# Designing a minibinder against SEC13

The target is Protein SEC13 homolog.

Target sequence: CIAVTNTLSHDAQMDYYGTRLATCSSDRSVKIFDVKNGGQILVADLRGHEGPVWQVGWAHPMYGNMVASCSYDRKVIIWKEENGTWDKMYEYTGHDSSGTEVGHSAP

Starting binder sequence: ETRRAMFERIKAEAGGNSRAFMAGMMYYMAVMFARAQQIEDPEERRRFMQEAEDVFREMEREYDRIAAAEQ

All structures and binding effects described here are computed predictions, not measurements.

## Helix 2 and the target's strands

Round 1 introduces M26Y and Y27H, a pair worth a look because it is predicted to impair binding. In the starting binder, M26 on helix 2 lies against target A68, S69, C70 and V76, while its neighbor Y27 only grazes target W58 and H60. The mutant cannot be placed reliably on the target. A rigid tyrosine ring may fit these strands less well than flexible methionine, although the histidine could also be responsible. The starting design remains the parent sequence.

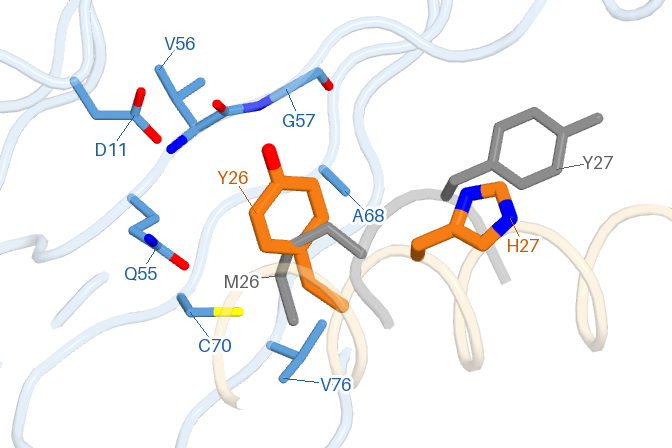
M26Y and Y27H near target Q55, A68, C70 and V76, with old side chains in gray, new ones in orange and target residues in blue. Dashes in these pictures mark polar contacts in a single prediction; some don't hold up in repeat predictions, and the text doesn't count them.

In round 2, computed affinity following R19Q and R57D turns out about the same. Binder Q19 keeps arginine's hydrogen bond to the backbone of target H10 but loses the one to target Q55. On helix 3, D57 gains a hydrogen bond to target Y92 as binder E60 loses its own. The gains and losses may roughly cancel, and neither mutation is kept.

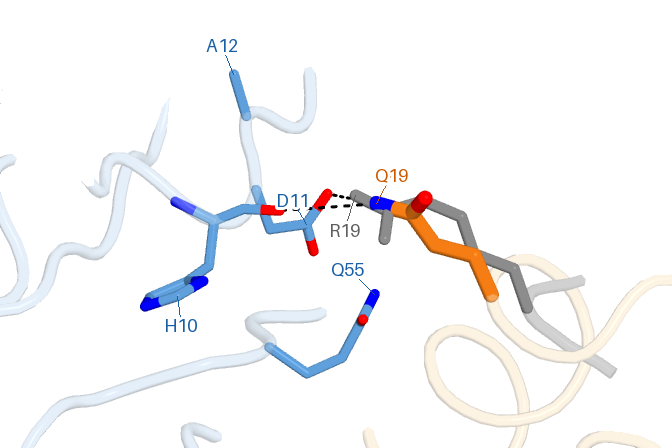
R19Q beside target H10, D11 and Q55.

## Helices 2 and 3 around target Y92

In round 3, A36S and F56V likely make a far tighter binder than the parent sequence, according to the prediction. Binder position 36 has no lasting contact before or after. On helix 3, F56 touches target V76 and Y92, whereas valine reaches only Y92. Binder M22, A30 and F33 also lose some packing, so the contacts alone do not explain the gain. Perhaps the smaller side chain relieves crowding. Both mutations enter the parent sequence.

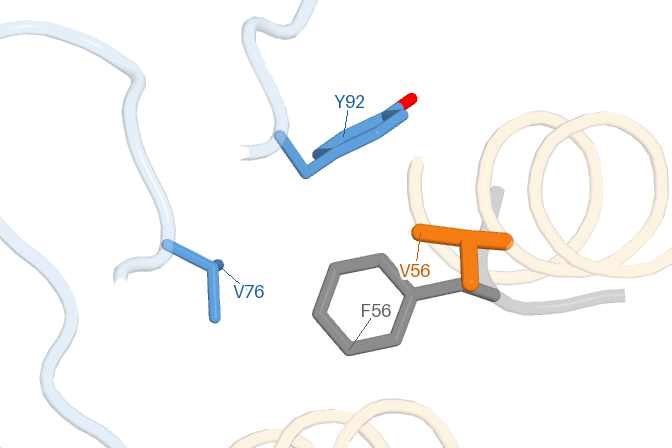
F56V beside target V76 and Y92.

With R19L, A23R, A30G and E60M in round 4, predicted affinity falls sharply. In the parent sequence, R19 forms a salt bridge with target D11 and a backbone hydrogen bond with target Q55; leucine keeps neither. Binder R23 takes over the salt bridge and bonds to the backbone of target V56. Binder M60 rests on target R74, giving up glutamate's hydrogen bond to target Y92. Glycine at 30 hardly meets the target and may destabilize helix 2. The new contacts apparently cannot offset these costs, and the set is discarded.

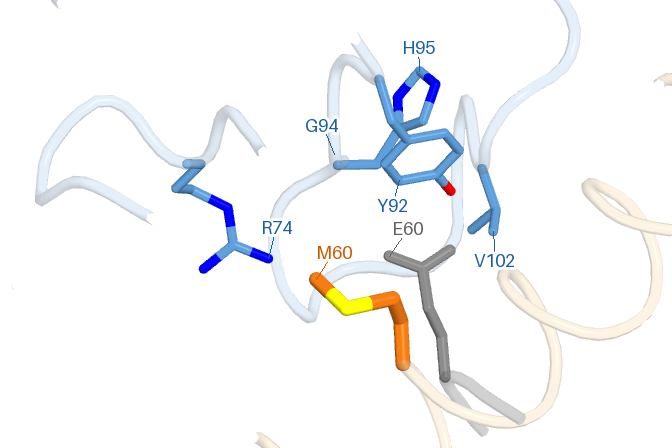
E60M among target R74, Y92 and V102.

Round 5 models M22Q, Y27I, F33M and D64T, which appear to impair binding severely. In the parent sequence, M22 sits against target Q55 and C70, Y27 against target A59, and F33 against target M66, M89 and Y90; binder D64 is peripheral. No dependable bound structure emerges for the mutant. Losing nonpolar surface along helix 2 is a plausible cause, but no single mutation can be blamed. The parent sequence stands.

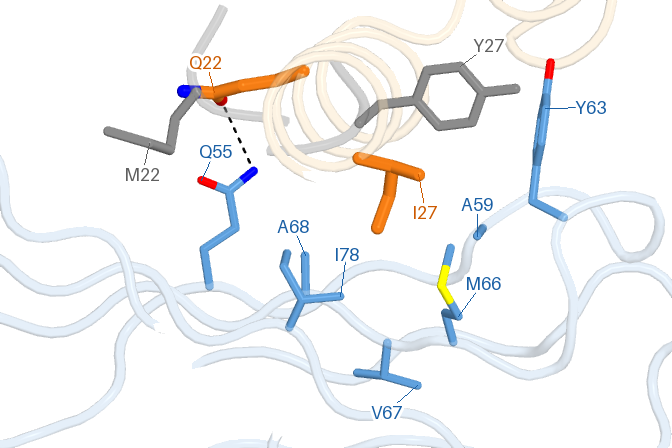
Y27I and M22Q near target Q55, A59, M66 and A68.

Round 6 pairs M29T with E53Q and deserves attention because predicted binding is greatly weakened. Binder M29 spans target V76, Y90 and Y92, while binder E53 hydrogen-bonds to the first of these tyrosines and leans on the second. The mutant's placement is uncertain. Threonine, being short, polar and branched at its β-carbon, may suit both the helix and this hydrophobic patch poorly, and neutral glutamine may accept a hydrogen bond less strongly than glutamate. Both mutations are dropped.

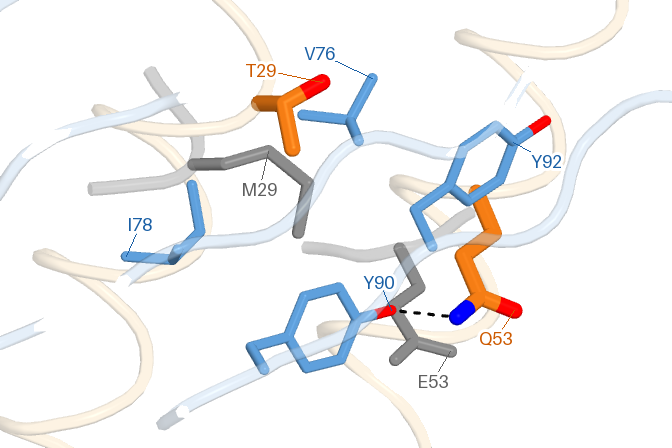
M29T and E53Q beside target V76, I78, Y90 and Y92.

In round 7, predicted affinity following R3M and M29L turns out higher. Position 3, on helix 1, makes no persistent target contact as either residue. Binder L29 keeps methionine's packing against target V76 and Y92 but lets go of Y90. The benefit may come from fit, since leucine is hydrophobic, favors helices and has less flexibility to lose on binding. A contribution from R3M cannot be excluded, and both mutations are carried forward.

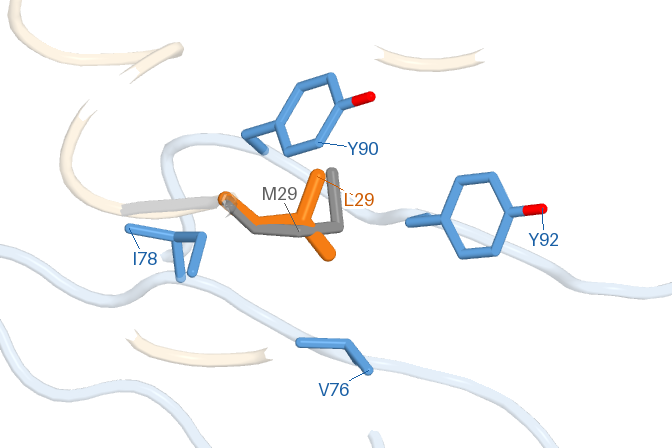
M29L beside target V76, I78, Y90 and Y92.

## Target Y63 and the margins of the interface

With A34D and V56A in round 8, modeled affinity falls. Binder D34 still touches target Y63, and binder A56 still touches target Y92. New contacts even appear, from binder M22 to target W54 and from binder M25 and R57 to target Y92, so lost contacts do not account for the result. Aspartate may pay a price for shedding water beside an aromatic ring, or alanine may fill its space too loosely. Neither is retained.

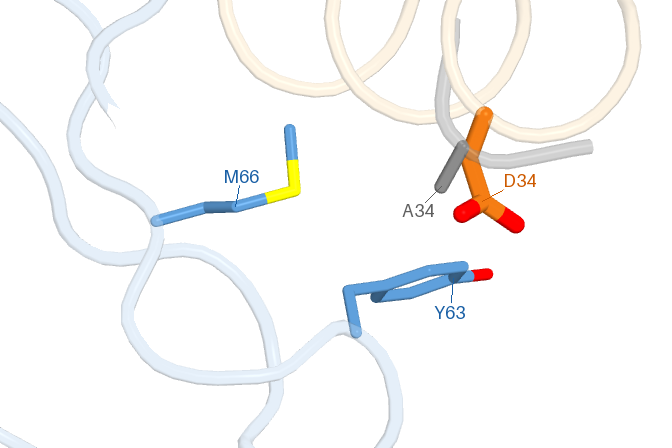
A34D beside target Y63 and M66.

In round 9, A20L and F21M are expected to make the binder neither tighter nor looser than the parent sequence. Both positions belong to helix 2, but neither engages the target steadily with its old or new side chain. Exchanging nonpolar residues off the contact face probably matters little, and the parent sequence is unchanged.

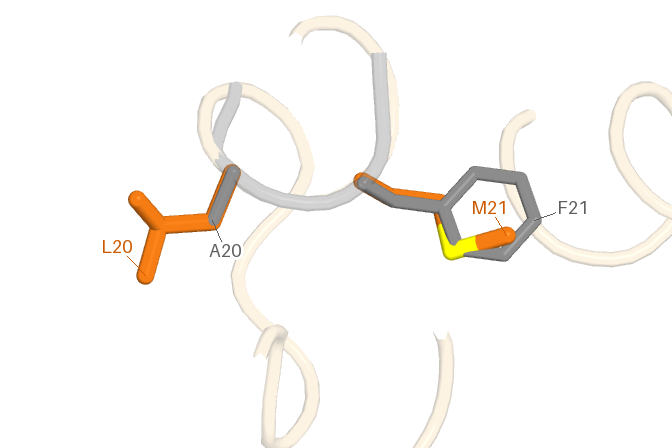
A20L and F21M, with no target residue close enough to be drawn.

## The binding face from target Q55 to Y90

Round 10 models M22F, F33Y, V56K and E60M, which appear to weaken binding greatly. No trustworthy complex is obtained, so only the old contacts offer clues. The mutations put a ring where binder M22 meets target Q55 and C70, and add a hydroxyl where binder F33 meets target M66, M89 and Y90. Beside target Y92, they introduce a positive charge and remove a hydrogen-bond acceptor. Any of these could contribute, and none is kept.

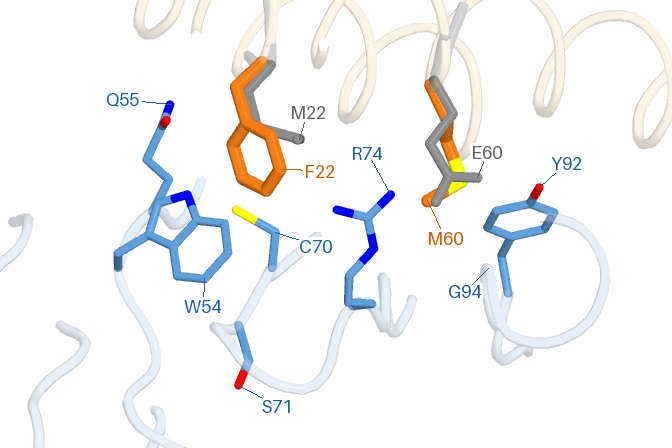
M22F and E60M, laid onto the parent sequence's pose, near target W54, Q55, C70, R74 and Y92.

Round 11, L29M with V56F, is instructive because it is predicted to impair binding substantially. Both mutations restore starting residues. Binder M29 now lies on target I78, Y90 and Y92, while binder F56 covers target V76 and Y92, and binder M26 loses its hold on target Q55 and V56. The bulkier pair may push helix 2 out of its preferred seat. Because R3M and A36S are still present, this comparison supports L29 and V56, jointly, as a source of the earlier gains. They stay in the parent sequence.

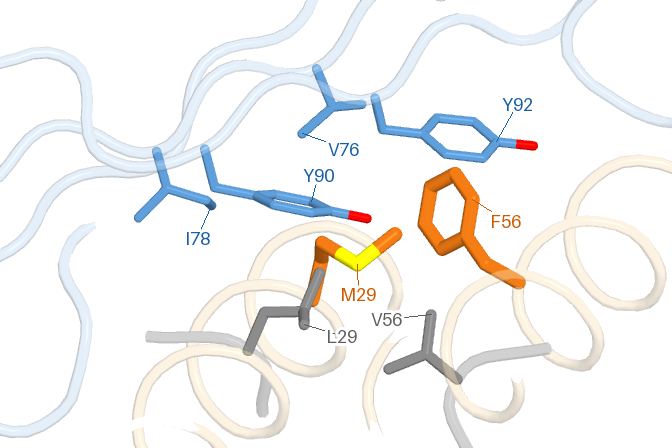
L29M and V56F beside target V76, I78, Y90 and Y92.

In round 12, computed affinity following R19Y, A23I, V56L and R57E turns out much lower, and the binding mode is unresolved. Tyrosine cannot reproduce the salt bridge from binder R19 to target D11, and leucine enlarges the side chain facing target Y92. Binder A23 and R57 only brush the target in the parent sequence. Since round 2 tolerates a neutral residue at 19, lost charge may not be the whole explanation. The set is rejected.

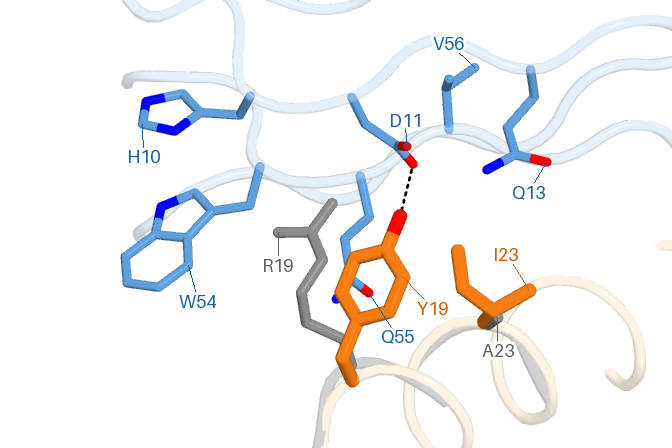
R19Y and A23I near target H10, D11, W54 and Q55.

In round 13, M22F and L29V likely make a far looser binder, by prediction, with no well-defined position on the target. Phenylalanine may be too rigid to replace binder M22 against target Q55 and C70. Valine may be too short to replace binder L29 against target V76 and Y92, echoing the similarly shaped threonine of round 6. The effects cannot be separated, and both mutations are left behind.

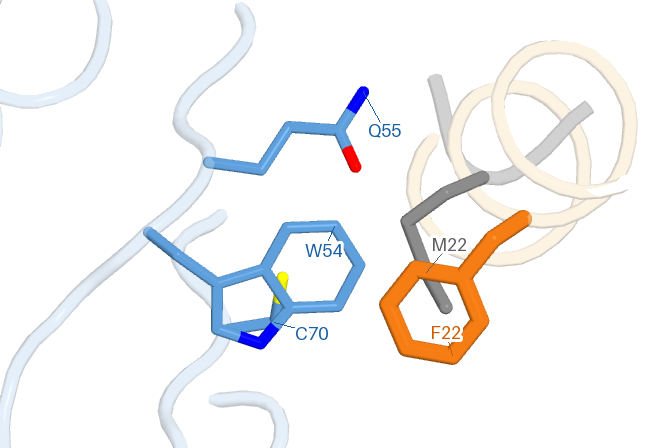
M22F beside target W54, Q55 and C70.

## Helix 2 around target M66 and I78

With M22F, A30M, V31T and F33D in round 14, expected affinity falls steeply, and the mutant has no reliable docked arrangement. In the parent sequence, A30 skims target A59, M66 and I78, V31 rests on target Y63, and F33 covers target M66, M89 and Y90. Placing aspartate on that largely nonpolar surface is probably costly, though M22F, the longer residue at 30 and the more polar one at 31 may share responsibility. The parent sequence is retained.

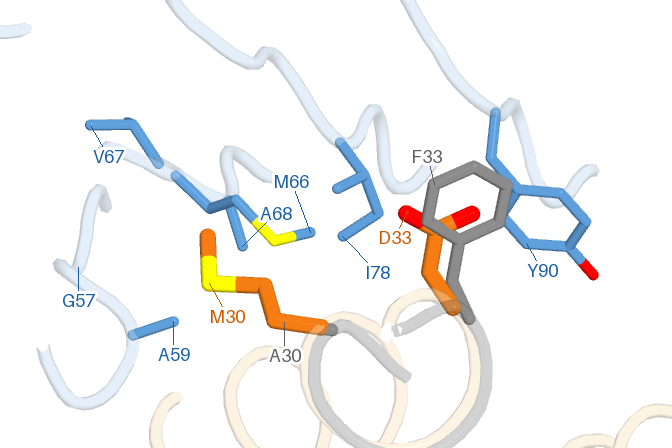
A30M and F33D, laid onto the parent sequence's pose, near target A59, M66, I78 and Y90.

Round 15 models A34I and R57K, which appear to impair binding. Binder I34 keeps alanine's contact with target Y63 and also reaches target M66, while lysine, like arginine, only skirts target Y92. The contacts give no clear reason for the loss; a bulky, β-branched residue may sit awkwardly at this point in helix 2. Neither mutation is adopted.

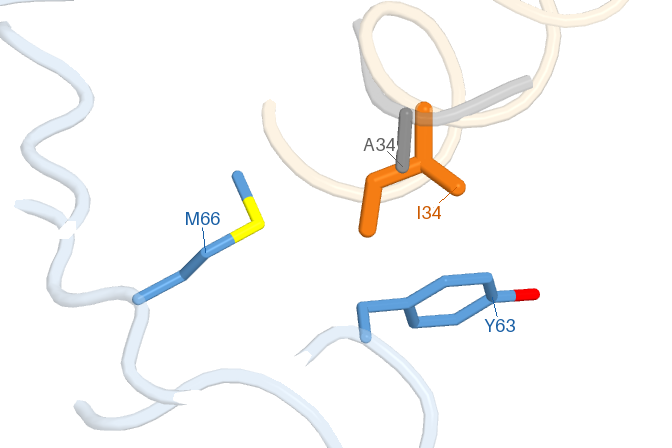
A34I beside target Y63 and M66.

Round 16 combines F33Y, E53L, E60W and D64Q, and merits a look because predicted binding is much poorer. Binder Y33 preserves phenylalanine's packing and adds target E101, while position 64 stays out of steady contact. The visible losses lie on helix 3: L53 touches target Y92 but no longer hydrogen-bonds to target Y90, and W60 leaves target Y92 to graze target G94. This suggests that the glutamates are useful partners for the tyrosines, although neither is tested alone. The parent sequence stays as it is.

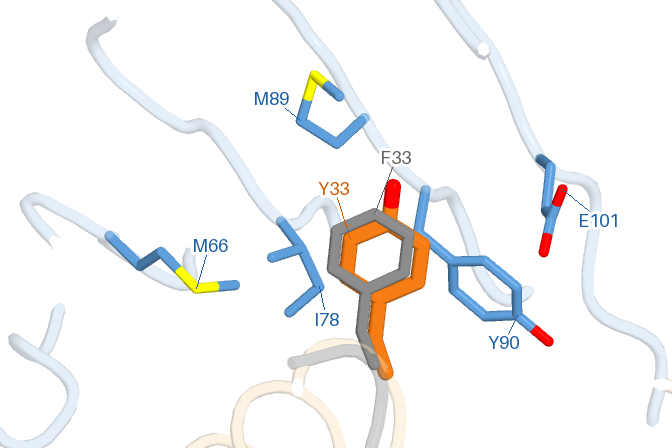
F33Y among target M66, I78, M89, Y90 and E101.

In round 17, predicted affinity following Y27Q, A30L, A34S and Q37E turns out higher. Binder Q27 trades tyrosine's packing on target A59 for a hydrogen bond to the backbone of target W58. Where alanine scarcely reaches, binder L30 nestles against target A59, M66, A68 and I78, and binder F33 regains target I78. Binder S34 stays on target Y63, and position 37, previously unengaged, forms a salt bridge with target K80. Fuller packing and the new polar links may both help. All of these mutations are kept.

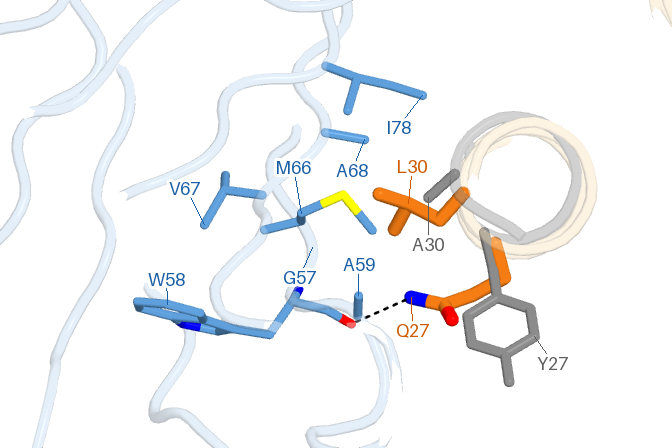
A30L and Y27Q near target W58, A59, M66, A68 and I78.

## The interface as a whole

The best design is that of round 17, carrying R3M, Y27Q, M29L, A30L, A34S, A36S, Q37E and F56V. Its interface is modeled with confidence, and it is predicted to bind far better than the start.

Final binder sequence: ETMRAMFERIKAEAGGNSRAFMAGMMQYLLVMFSRSEQIEDPEERRRFMQEAEDVVREMEREYDRIAAAEQ

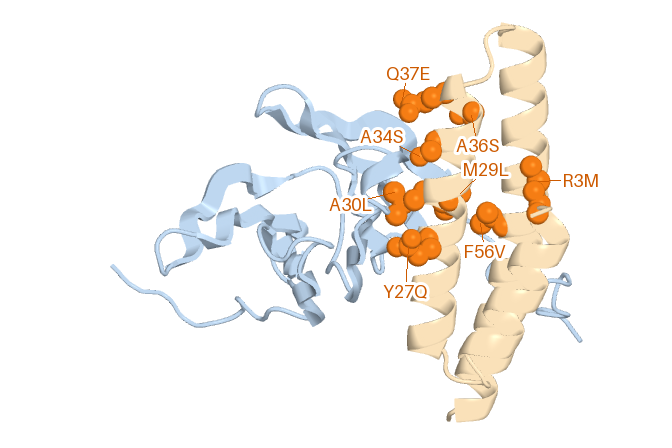
The final complex, with the target in pale blue, the binder in pale orange and side chains that differ from the start as orange spheres.

The predictions favor a hydrophobic stripe on binder helix 2, formed by M22, M26, L29, L30 and F33, lying across the target's strands. Beside it, binder V31 and a small residue at 34 meet target Y63. Polar side chains line the stripe: R19 pairs with target D11, Q27 with the backbone of target W58, and E37 with target K80. On helix 3, the favored arrangement is a compact V56 against target Y92, M49 against target Y90, and glutamates at 53 and 60 hydrogen-bonding to those tyrosines.

The predictions disfavor designs with aromatic rings at binder positions 22, 26 or 56, short β-branched residues at 29, replacements for F33, aspartate or isoleucine at 34, or nonpolar residues at 53 and 60. Because every round changes more than one residue, these preferences are inferences from combinations. Together they suggest that this target rewards side chains sized to fit each site more than it rewards added contact alone.